The target was a JAB domain-containing protein from Sphaerobacteraceae.

Target sequence: MARDRQNGAPEALNIGAPLYHQMIEHVRSVAPIEGVGLIAFSGSRAVKIYPGTNTEQSTTRYNMDPAEVIAALNEIDRQGWYLGAIFHSHPRSEATPSPTDLRHAYYPDALMVIISLLTDPPTVRAFRVDGEVREVPVRVLPEEGTAATA

Starting minibinder sequence: DRERLERSLRTMEQMVEIILPYVEKVIERGEVTEEAIEKLIKLIELLIEYVEYVLERLRRERQ

Co-folded model of the target and the binder:
């Protein structure tokens, strides 16, 4: 830690269509419960979705079962990836960070991705939250969006 | 490589940040149940498994 820390959250959510749809299907499947999960990145691109269990026992900055989060973080590092984004859904509101979302945004090195189910298709927005809120592009790539297939 | 080691240290930090609030909540409630202890043990075991992995990786890099 003697050198400057790397950049904060990614400047965009670059995600292949299969992973994008996996994320959408997860949050739809648990609606009207708030869906939650993690997105691993390699370089500038999403490579895996970790759908999570939203439990009342989650006391962490992730609104996700803590054992699931730790297991995911372990795999992410073993694969040489990093946690690039954390997503959650707004089943009945816009894809805009709520005051509660901002109070719990303790992860400046990961994008906050919000999926609104007010519309079909859902609205997906991504934000950097590091003292201020800045929206970044969501780019859904038509090709395979995973590095896990090697 | 150095960048990957730094990511691993950040990963450790994130894991601790998940465990610490859970411990604090158990203490704050003043009730230490068998279920709460078992969950805490599981979280710590997962953290230890990860730390051991990082240590083994560091040893390989030095050789």
């Amino acid at each position: 830690m003697a050198r400057d820390r790397q950049n904060g959250a990614p400047e965009a959510l670059n995600i292949g269509a299969p992973l994008y749809h996996q994320m959408i299907e997860h949050v739809r499947s648990v609606a009207p419960i708030e869906g939650v999960g993690l997105i691993a990145f390699s370089g500038s691109r999403a490579v895996k979705i970790y759908p999570g269990t939203n439990t009342e026992q989650s006391t962490t900055r992730y609104n996700m079962d803590p054992a699931e989060v730790i297991a995911a973080l372990n795999e992410i590092d073993r694969q040489g990836w990093y946690l690039g984004a954390i997503f959650h859904s707004h089943p009945r509101s816009e894809a805009t960070p709520s005051p509660t979302d901002l109070r719990h945004a303790y992860y400046p090195d990961a994008l906050m991705v919000i999926i609104s189910l007010l519309t079909d298709p859902p609205t997906v927005r991504a934000f950097r939250v590091d003292g201020e809120v800045r929206e970044v592009p969501v780019r859904v790539l038509p090709e395979e969006g995973t590095a896990a297939t090697a | 490589d150095r960048e990957r080691l730094e990511r691993s240290l950040r990963t450790m930090e994130q894991m601790v940040e998940i465990i610490l609030p859970y411990v604090e909540k158990v203490i704050e409630r003043g009730e230490v149940t068998e279920e709460a202890i078992e969950k805490l043990i599981k979280l710590i075991e997962l953290l230890i498994e990860y730390v051991e992995y990082v240590l083994e990786r560091l040893r390989r890099e030095r050789q």

All structures and outcomes described here were predicted by computation, and none was measured in an experiment.

## Mutant 1, position 2

Changing arginine 2 to glutamine, at the start of the binder's first helix, left the prediction essentially level with the parent, the starting design. Neither side chain kept a lasting hold on the target. Nearby, binder Arg4 traded a hydrogen bond to the backbone of target Arg78 for a salt bridge with target Asp77, to no net advantage. The parent was retained.

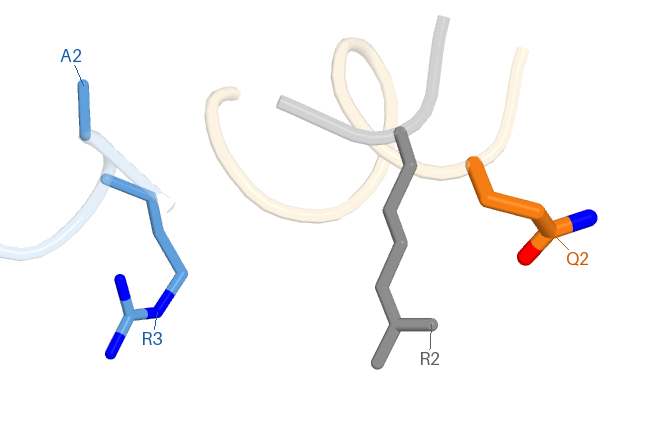
Arginine 2 to glutamine near target Ala2 and Arg3, with the old side chain in gray, the new one in orange and target residues in blue. In every panel, a dashed line is a polar contact in that particular model; some don't hold up in repeat predictions, and the text doesn't count them.

## Mutant 2, position 10

Arginine 10 to lysine, in the first helix, scored on a par with the parent and was not kept. The lysine formed a salt bridge with target Asp109, where the arginine had no regular partner, but binder Ile18 lost touch with target Tyr62. An exposed ion pair competes with water and may have added little.

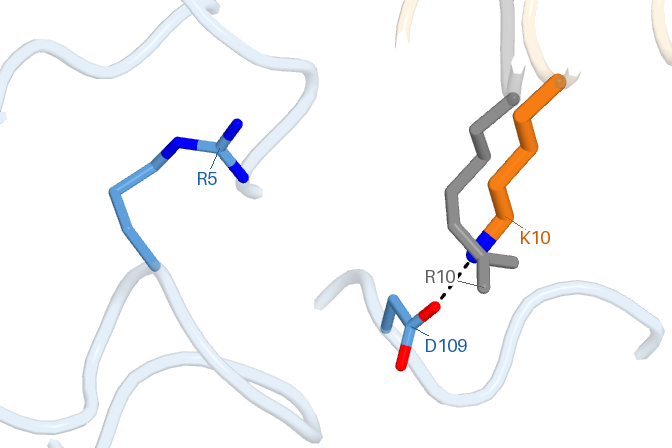
Arginine 10 to lysine, with target Arg5 and Asp109.

## Mutant 3, position 8

The calculation disfavored serine 8 to threonine, also in the first helix. Both hydroxyls hydrogen-bonded to target Asp77, and threonine additionally pressed against that residue. No lost contact explained the decline, although a side chain branched at its beta carbon generally suits a helix poorly. Ser8 stayed.

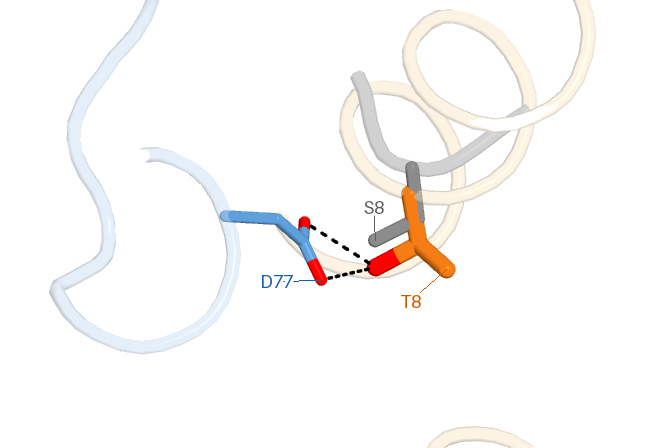
Serine 8 to threonine, with target Asp77.

## Mutant 4, position 46

With leucine 46 changed to valine, in the binder's second helix, the mutant came out far behind in the prediction and was dropped. Leucine had rested on Ala67 and Ile70, a nonpolar patch on a target helix. With valine, the binder could not be placed reliably on the target. The shorter side chain plausibly failed to reach this patch.

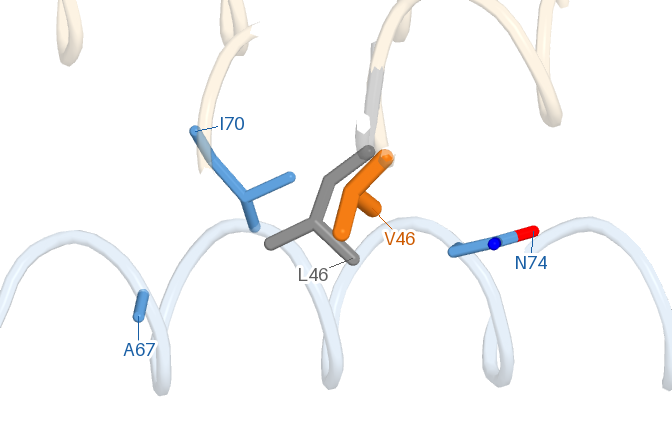
Leucine 46 to valine, with target Ala67, Ile70 and Asn74.

## Mutant 5, position 43

Leucine 43 to phenylalanine, one turn earlier in that helix, ranked much lower than the parent. Leucine had fitted against target Pro66, Ala67 and Ile70, whereas the phenylalanine mutant gave no dependable model of the complex. Both residues are hydrophobic, so the bulk and rigidity of the ring were the likely problem. Leu43 remained.

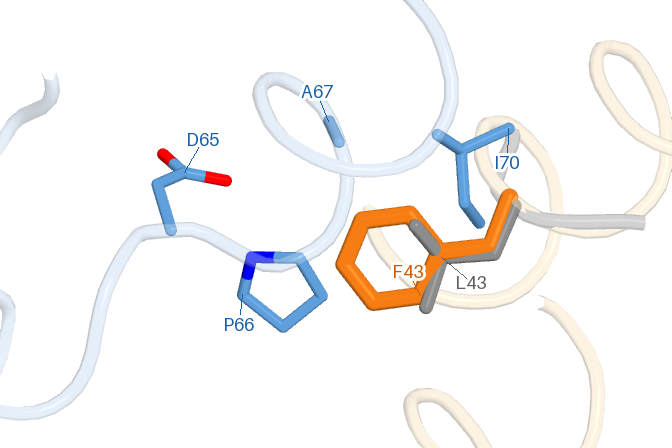
Leucine 43 to phenylalanine, with target Asp65, Pro66, Ala67 and Ile70.

## Mutant 6, position 46

Leucine 46 to methionine came out ahead in the prediction and became the parent. Methionine preserved leucine's contacts with target Ala67 and Ile70 and extended to Ala71. Together with the valine result, this suggested that the position rewarded reach: a long, flexible, nonpolar side chain could cover more of the surface left open by the small alanines.

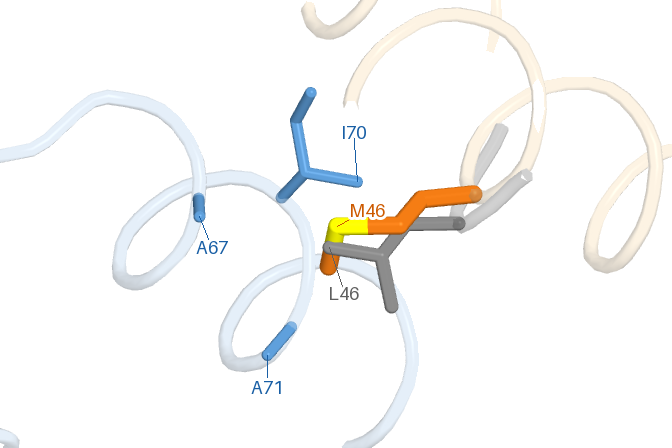
Leucine 46 to methionine, with target Ala67, Ile70 and Ala71.

## Mutant 7, position 25

Substituting lysine 25 to arginine, late in the first helix, made no appreciable difference to the ranking. Lysine had only grazed target Glu56 and Asn63, while arginine formed a salt bridge with Glu56, in a loop. Binder Arg10 also paired with target Asp109. As with mutant 2, extra ion pairs brought no evident benefit, and the parent was unchanged.

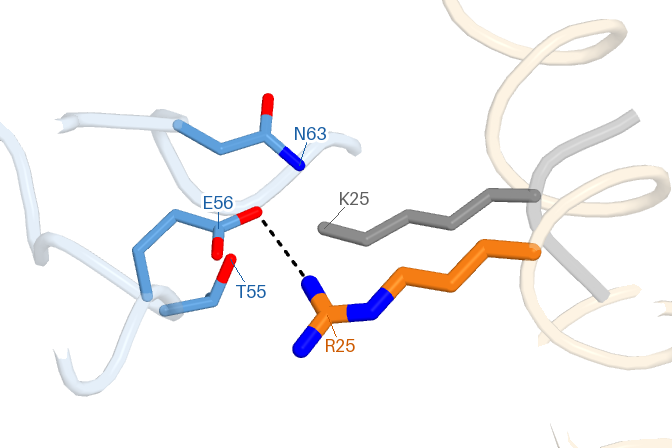
Lysine 25 to arginine, with target Thr55, Glu56 and Asn63.

## Mutant 8, position 4

Arginine 4 to phenylalanine, early in the first helix, scored below the parent and was discarded. Arginine had donated hydrogen bonds to the backbone of target Asp77 and Arg78, which a phenyl ring cannot do, and the ring found no stable partner. Binder Thr11 also lost contact with target Leu73, and binder Tyr50 with target Asn74. A new salt bridge from binder Arg7 to Asp77 apparently did not compensate.

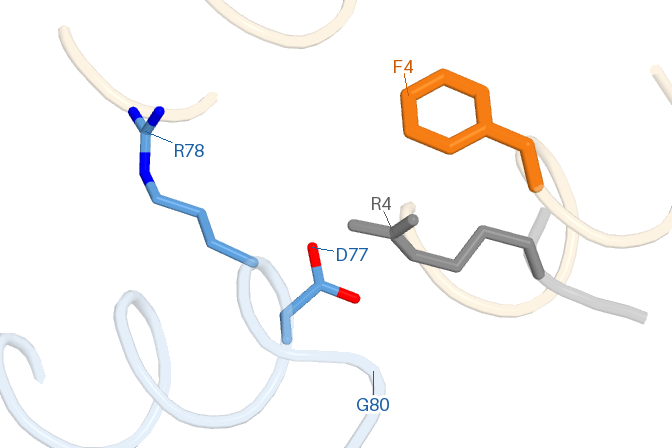
Arginine 4 to phenylalanine, with target Asp77, Arg78 and Gly80.

## Mutant 9, position 50

The calculation strongly disfavored tyrosine 50 to methionine, in the second helix. Tyrosine had lain against target Asn74 and Asp77 and hydrogen-bonded to the latter. Methionine still touched Asp77 but gave up both Asn74 and the hydrogen bond. This mutant alone could not show whether the ring or its hydroxyl mattered more, and it was not carried forward.

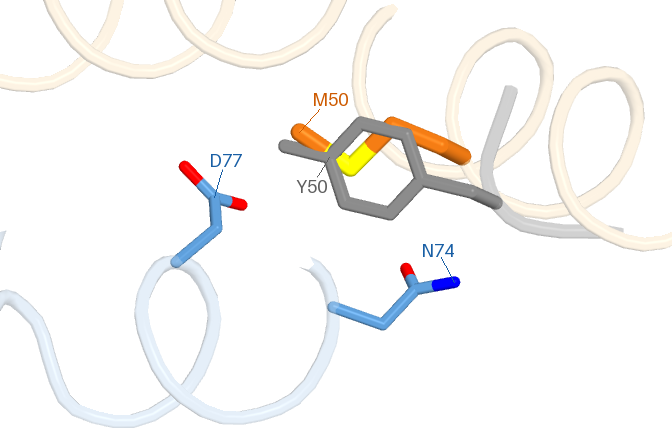
Tyrosine 50 to methionine, with target Asn74 and Asp77.

## Mutant 10, position 50

Tyrosine 50 to phenylalanine ranked higher than the parent and replaced it. The ring still covered target Asn74 and Asp77, although the hydrogen bond was gone. The hydroxyl was therefore dispensable, and methionine had probably suffered for lack of a broad, flat ring. One possibility was that the hydrogen bond had not repaid the cost of stripping water from the hydroxyl.

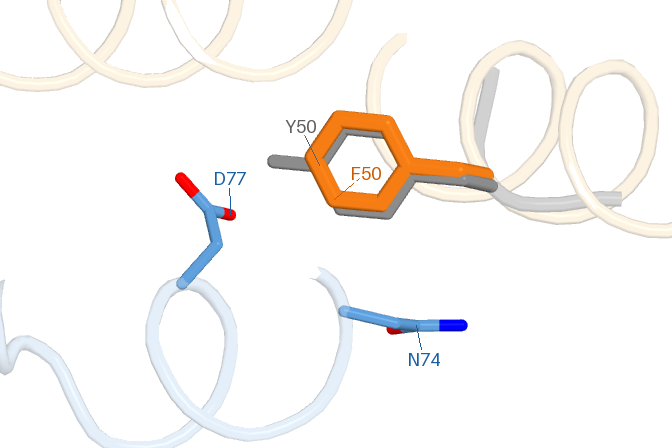
Tyrosine 50 to phenylalanine, with target Asn74 and Asp77.

## Mutant 11, position 18

Isoleucine 18 to valine, midway along the first helix, was favored by the calculation and was adopted. Valine kept the nonpolar contacts with target Pro66, Val69 and Ile70 but no longer reached Tyr62. The contacts did not account for the gain, though a smaller side chain may have let the helices settle together more comfortably.

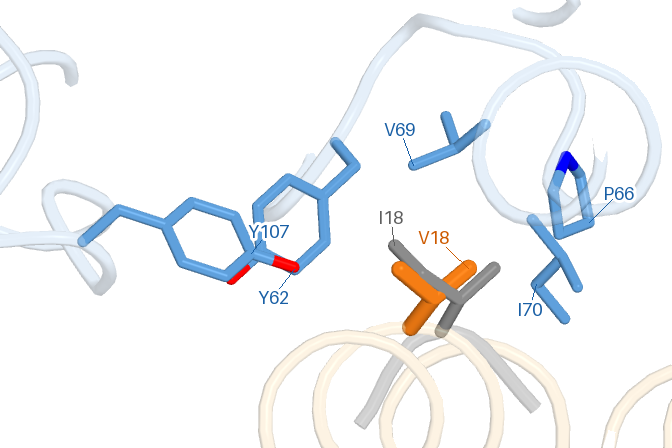
Isoleucine 18 to valine, with target Tyr62, Pro66, Val69, Ile70 and Tyr107.

## Mutant 12, position 39

Lysine 39 to tyrosine, in the second helix, came out about even with the parent. In that parent, lysine formed a salt bridge with target Asp65. Tyrosine hydrogen-bonded to Asp65 and to the backbone of Ala67, and laid its ring against Pro66 and Ala67. The broader contact seemed only to offset the lost charge pairing, so Lys39 was kept at this stage.

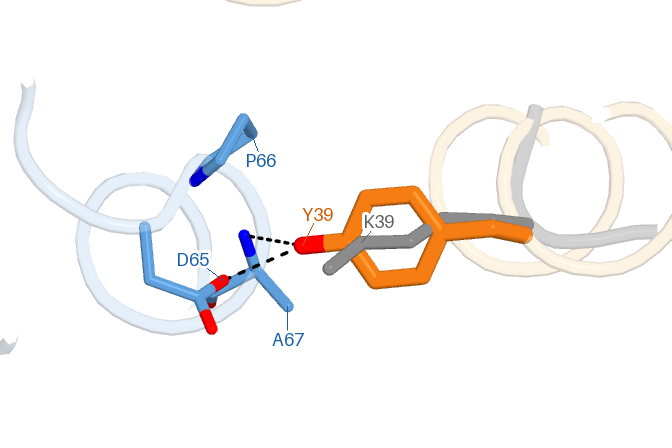
Lysine 39 to tyrosine, with target Asp65, Pro66 and Ala67.

## Mutant 13, positions 10, 14 and 15

This mutant combined arginine 10 to glutamate, glutamine 14 to methionine and methionine 15 to isoleucine, all in the first helix, and scored much like the parent. Glu10 gained a salt bridge with target Arg3. Met14 retained glutamine's contact with target Leu73 and added Leu83, on a strand. Ile15 held target Ile70 and Leu73 but lost Asn74, and binder Val18 touched target Tyr62. Gains and losses may have cancelled, but they could not be separated, and the combination was set aside.

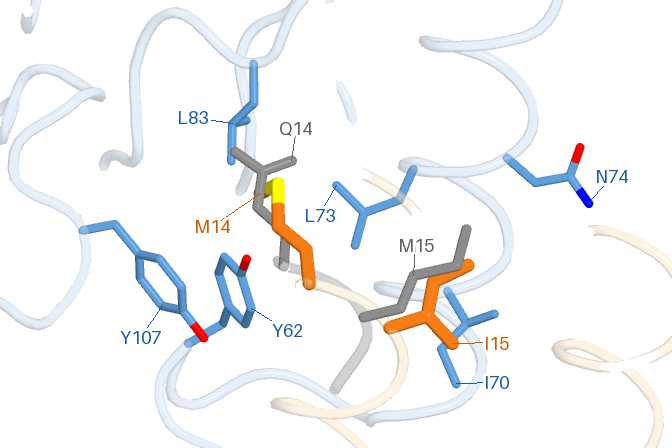
Glutamine 14 to methionine and methionine 15 to isoleucine, with target Tyr62, Ile70, Leu73, Asn74, Leu83 and Tyr107.

## Mutant 14, position 2

The ranking hardly moved for arginine 2 to leucine. Like arginine and glutamine before it, leucine had no persistent contact with the target. Charged, polar and nonpolar side chains had now all fared alike here, as expected of a position outside the interface. Arg2 was left in place.

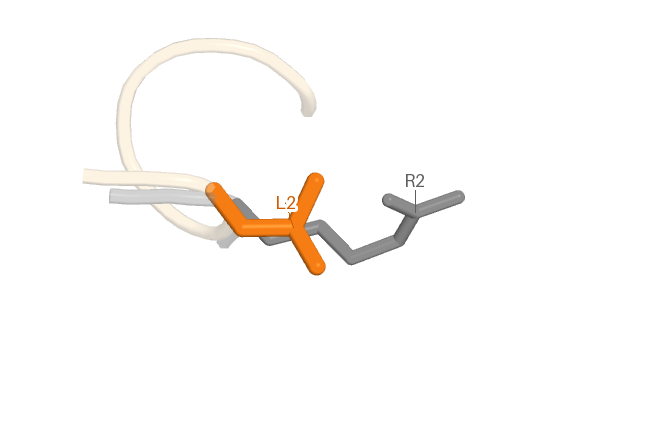
Arginine 2 to leucine, with no target residue near enough to be drawn.

## Mutant 15, positions 14, 39 and 62

Together, glutamine 14 to methionine, lysine 39 to tyrosine and arginine 62 to alanine scored above the parent, and all were carried forward. Met14 again bridged target Leu73 and Leu83, where glutamine had met only Leu73. Tyr39 exchanged the Asp65 salt bridge for hydrogen bonds to target Asp65 and the Ala67 backbone, and lay against Gln57, Pro66 and Ala67. Position 62, near the binder's C-terminus, engaged the target in neither form.

Binder Val18, Pro21 and Tyr22 also picked up target Tyr62, Thr59 and Gln57, respectively, suggesting a closer fit along that loop. No single substitution could be credited: Tyr39 had been neutral alone, Met14 had appeared only in a neutral combination, and Ala62 was never tried separately.

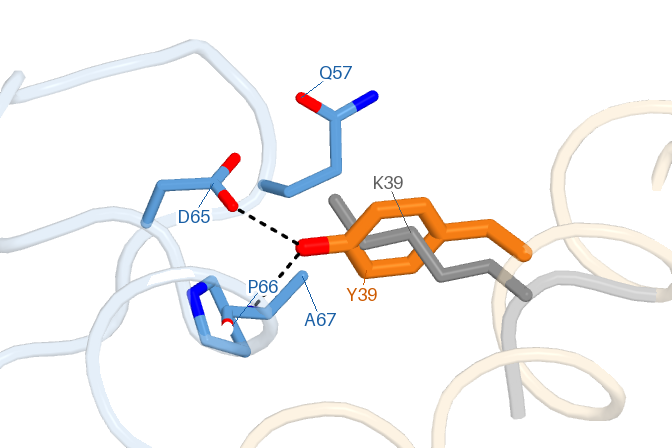
Lysine 39 to tyrosine, with target Gln57, Asp65, Pro66 and Ala67.

## Mutant 16, position 50

Phenylalanine 50 to arginine fell far behind in the prediction and was rejected. In place of the ring's flat contact, arginine offered a hydrogen bond to target Asn74 and a salt bridge with Asp77. However, binder Thr11 lost its hydrogen bond to Asp77, binder Arg57 lost its salt bridge there, and binder Tyr53 parted from target Arg78. The new arginine probably competed for an aspartate that already had partners and, like methionine, lacked the ring this site appeared to need.

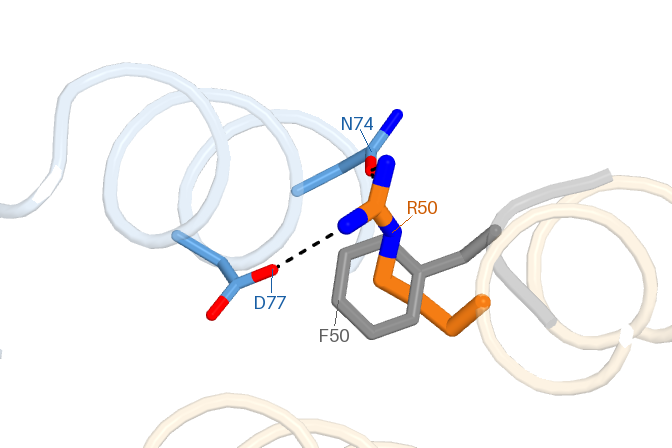
Phenylalanine 50 to arginine, with target Asn74 and Asp77.

## Mutant 17, position 53

Tyrosine 53 to phenylalanine, a turn further along the second helix, ranked alongside the parent. Either ring leaned on target Arg78, so the hydroxyl seemed to contribute little. Binder Arg4 gained a hydrogen bond to the backbone of target Asp77 without shifting the outcome, and Tyr53 was retained.

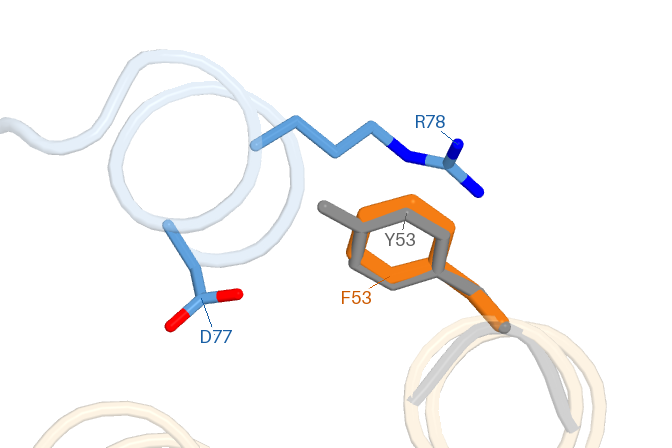
Tyrosine 53 to phenylalanine, with target Asp77 and Arg78.

## Mutant 18, position 39

Tyrosine 39 to arginine ranked lower, and the parent stood. Arginine restored a salt bridge with target Asp65 but gave up the ring's contacts with Gln57, Pro66 and Ala67 and the backbone hydrogen bond. Binder Thr11 also separated from target Asp77, and binder Pro21 from target Thr59. Since lysine had matched tyrosine in an earlier parent, positive charge itself was unlikely to be at fault. Arginine's shape, or the substitutions made since then, may have mattered.

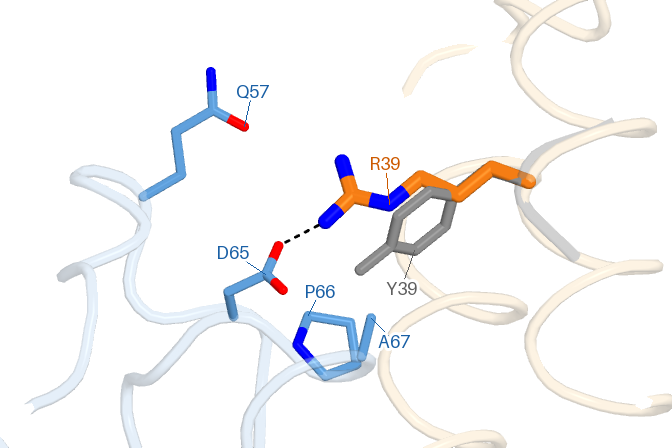
Tyrosine 39 to arginine, with target Gln57, Asp65, Pro66 and Ala67.

## The final design

Mutant 15 was the best design overall. It carried Met14, Val18, Tyr39, Met46, Phe50 and Ala62, ranked far above the starting design and had a confidently predicted interface.

Final sequence: DRERLERSLRTMEMMVEVILPYVEKVIERGEVTEEAIEYLIKLIEMLIEFVEYVLERLRREAQ

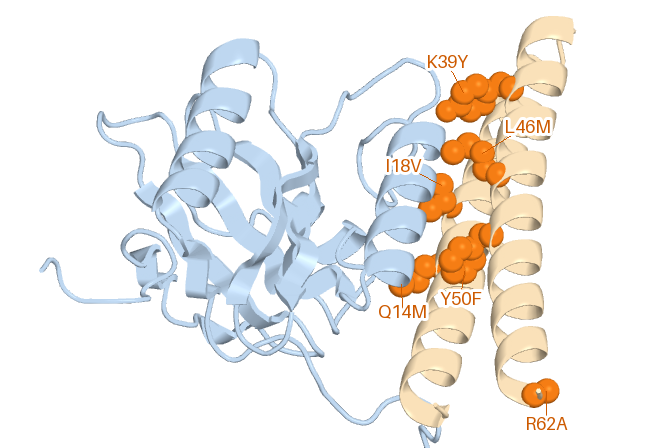
The whole final complex, with the target in pale blue, the binder in pale orange and side chains that differ from the start as orange spheres.

## What the predictions favored

The predictions favored a fitted nonpolar surface against the target helix running from Pro66 to Arg78. Binder Met15, Val18, Ile19, Leu43 and Met46 surrounded target Ile70, while binder Met14 reached target Leu73 and Leu83. Size had to suit each position: compact valine at 18, leucine rather than phenylalanine at 43, and a long side chain at 46, where methionine did best and valine did very badly.

Toward the end of that helix, the calculation preferred an aromatic ring at binder position 50, ideally phenylalanine, over target Asn74 and Asp77. It accepted either tyrosine or phenylalanine at 53, against target Arg78. Binder Ser8, Thr11 and Arg57 supplied the polar partners for Asp77. At the other end, binder Tyr39 combined ring contact with hydrogen bonding around target Asp65 to Ala67, although its advantage over lysine was not established.

The substitutions to avoid, according to the predictions, were those that removed the ring at 50 or introduced phenylalanine at 4 or 43, threonine at 8, arginine at 39 or valine at 46. Changes at position 2 and added salt bridges from positions 10 and 25 offered no predicted gain. A new contact was not enough in itself, and had to be weighed against the fit of the rest of the interface.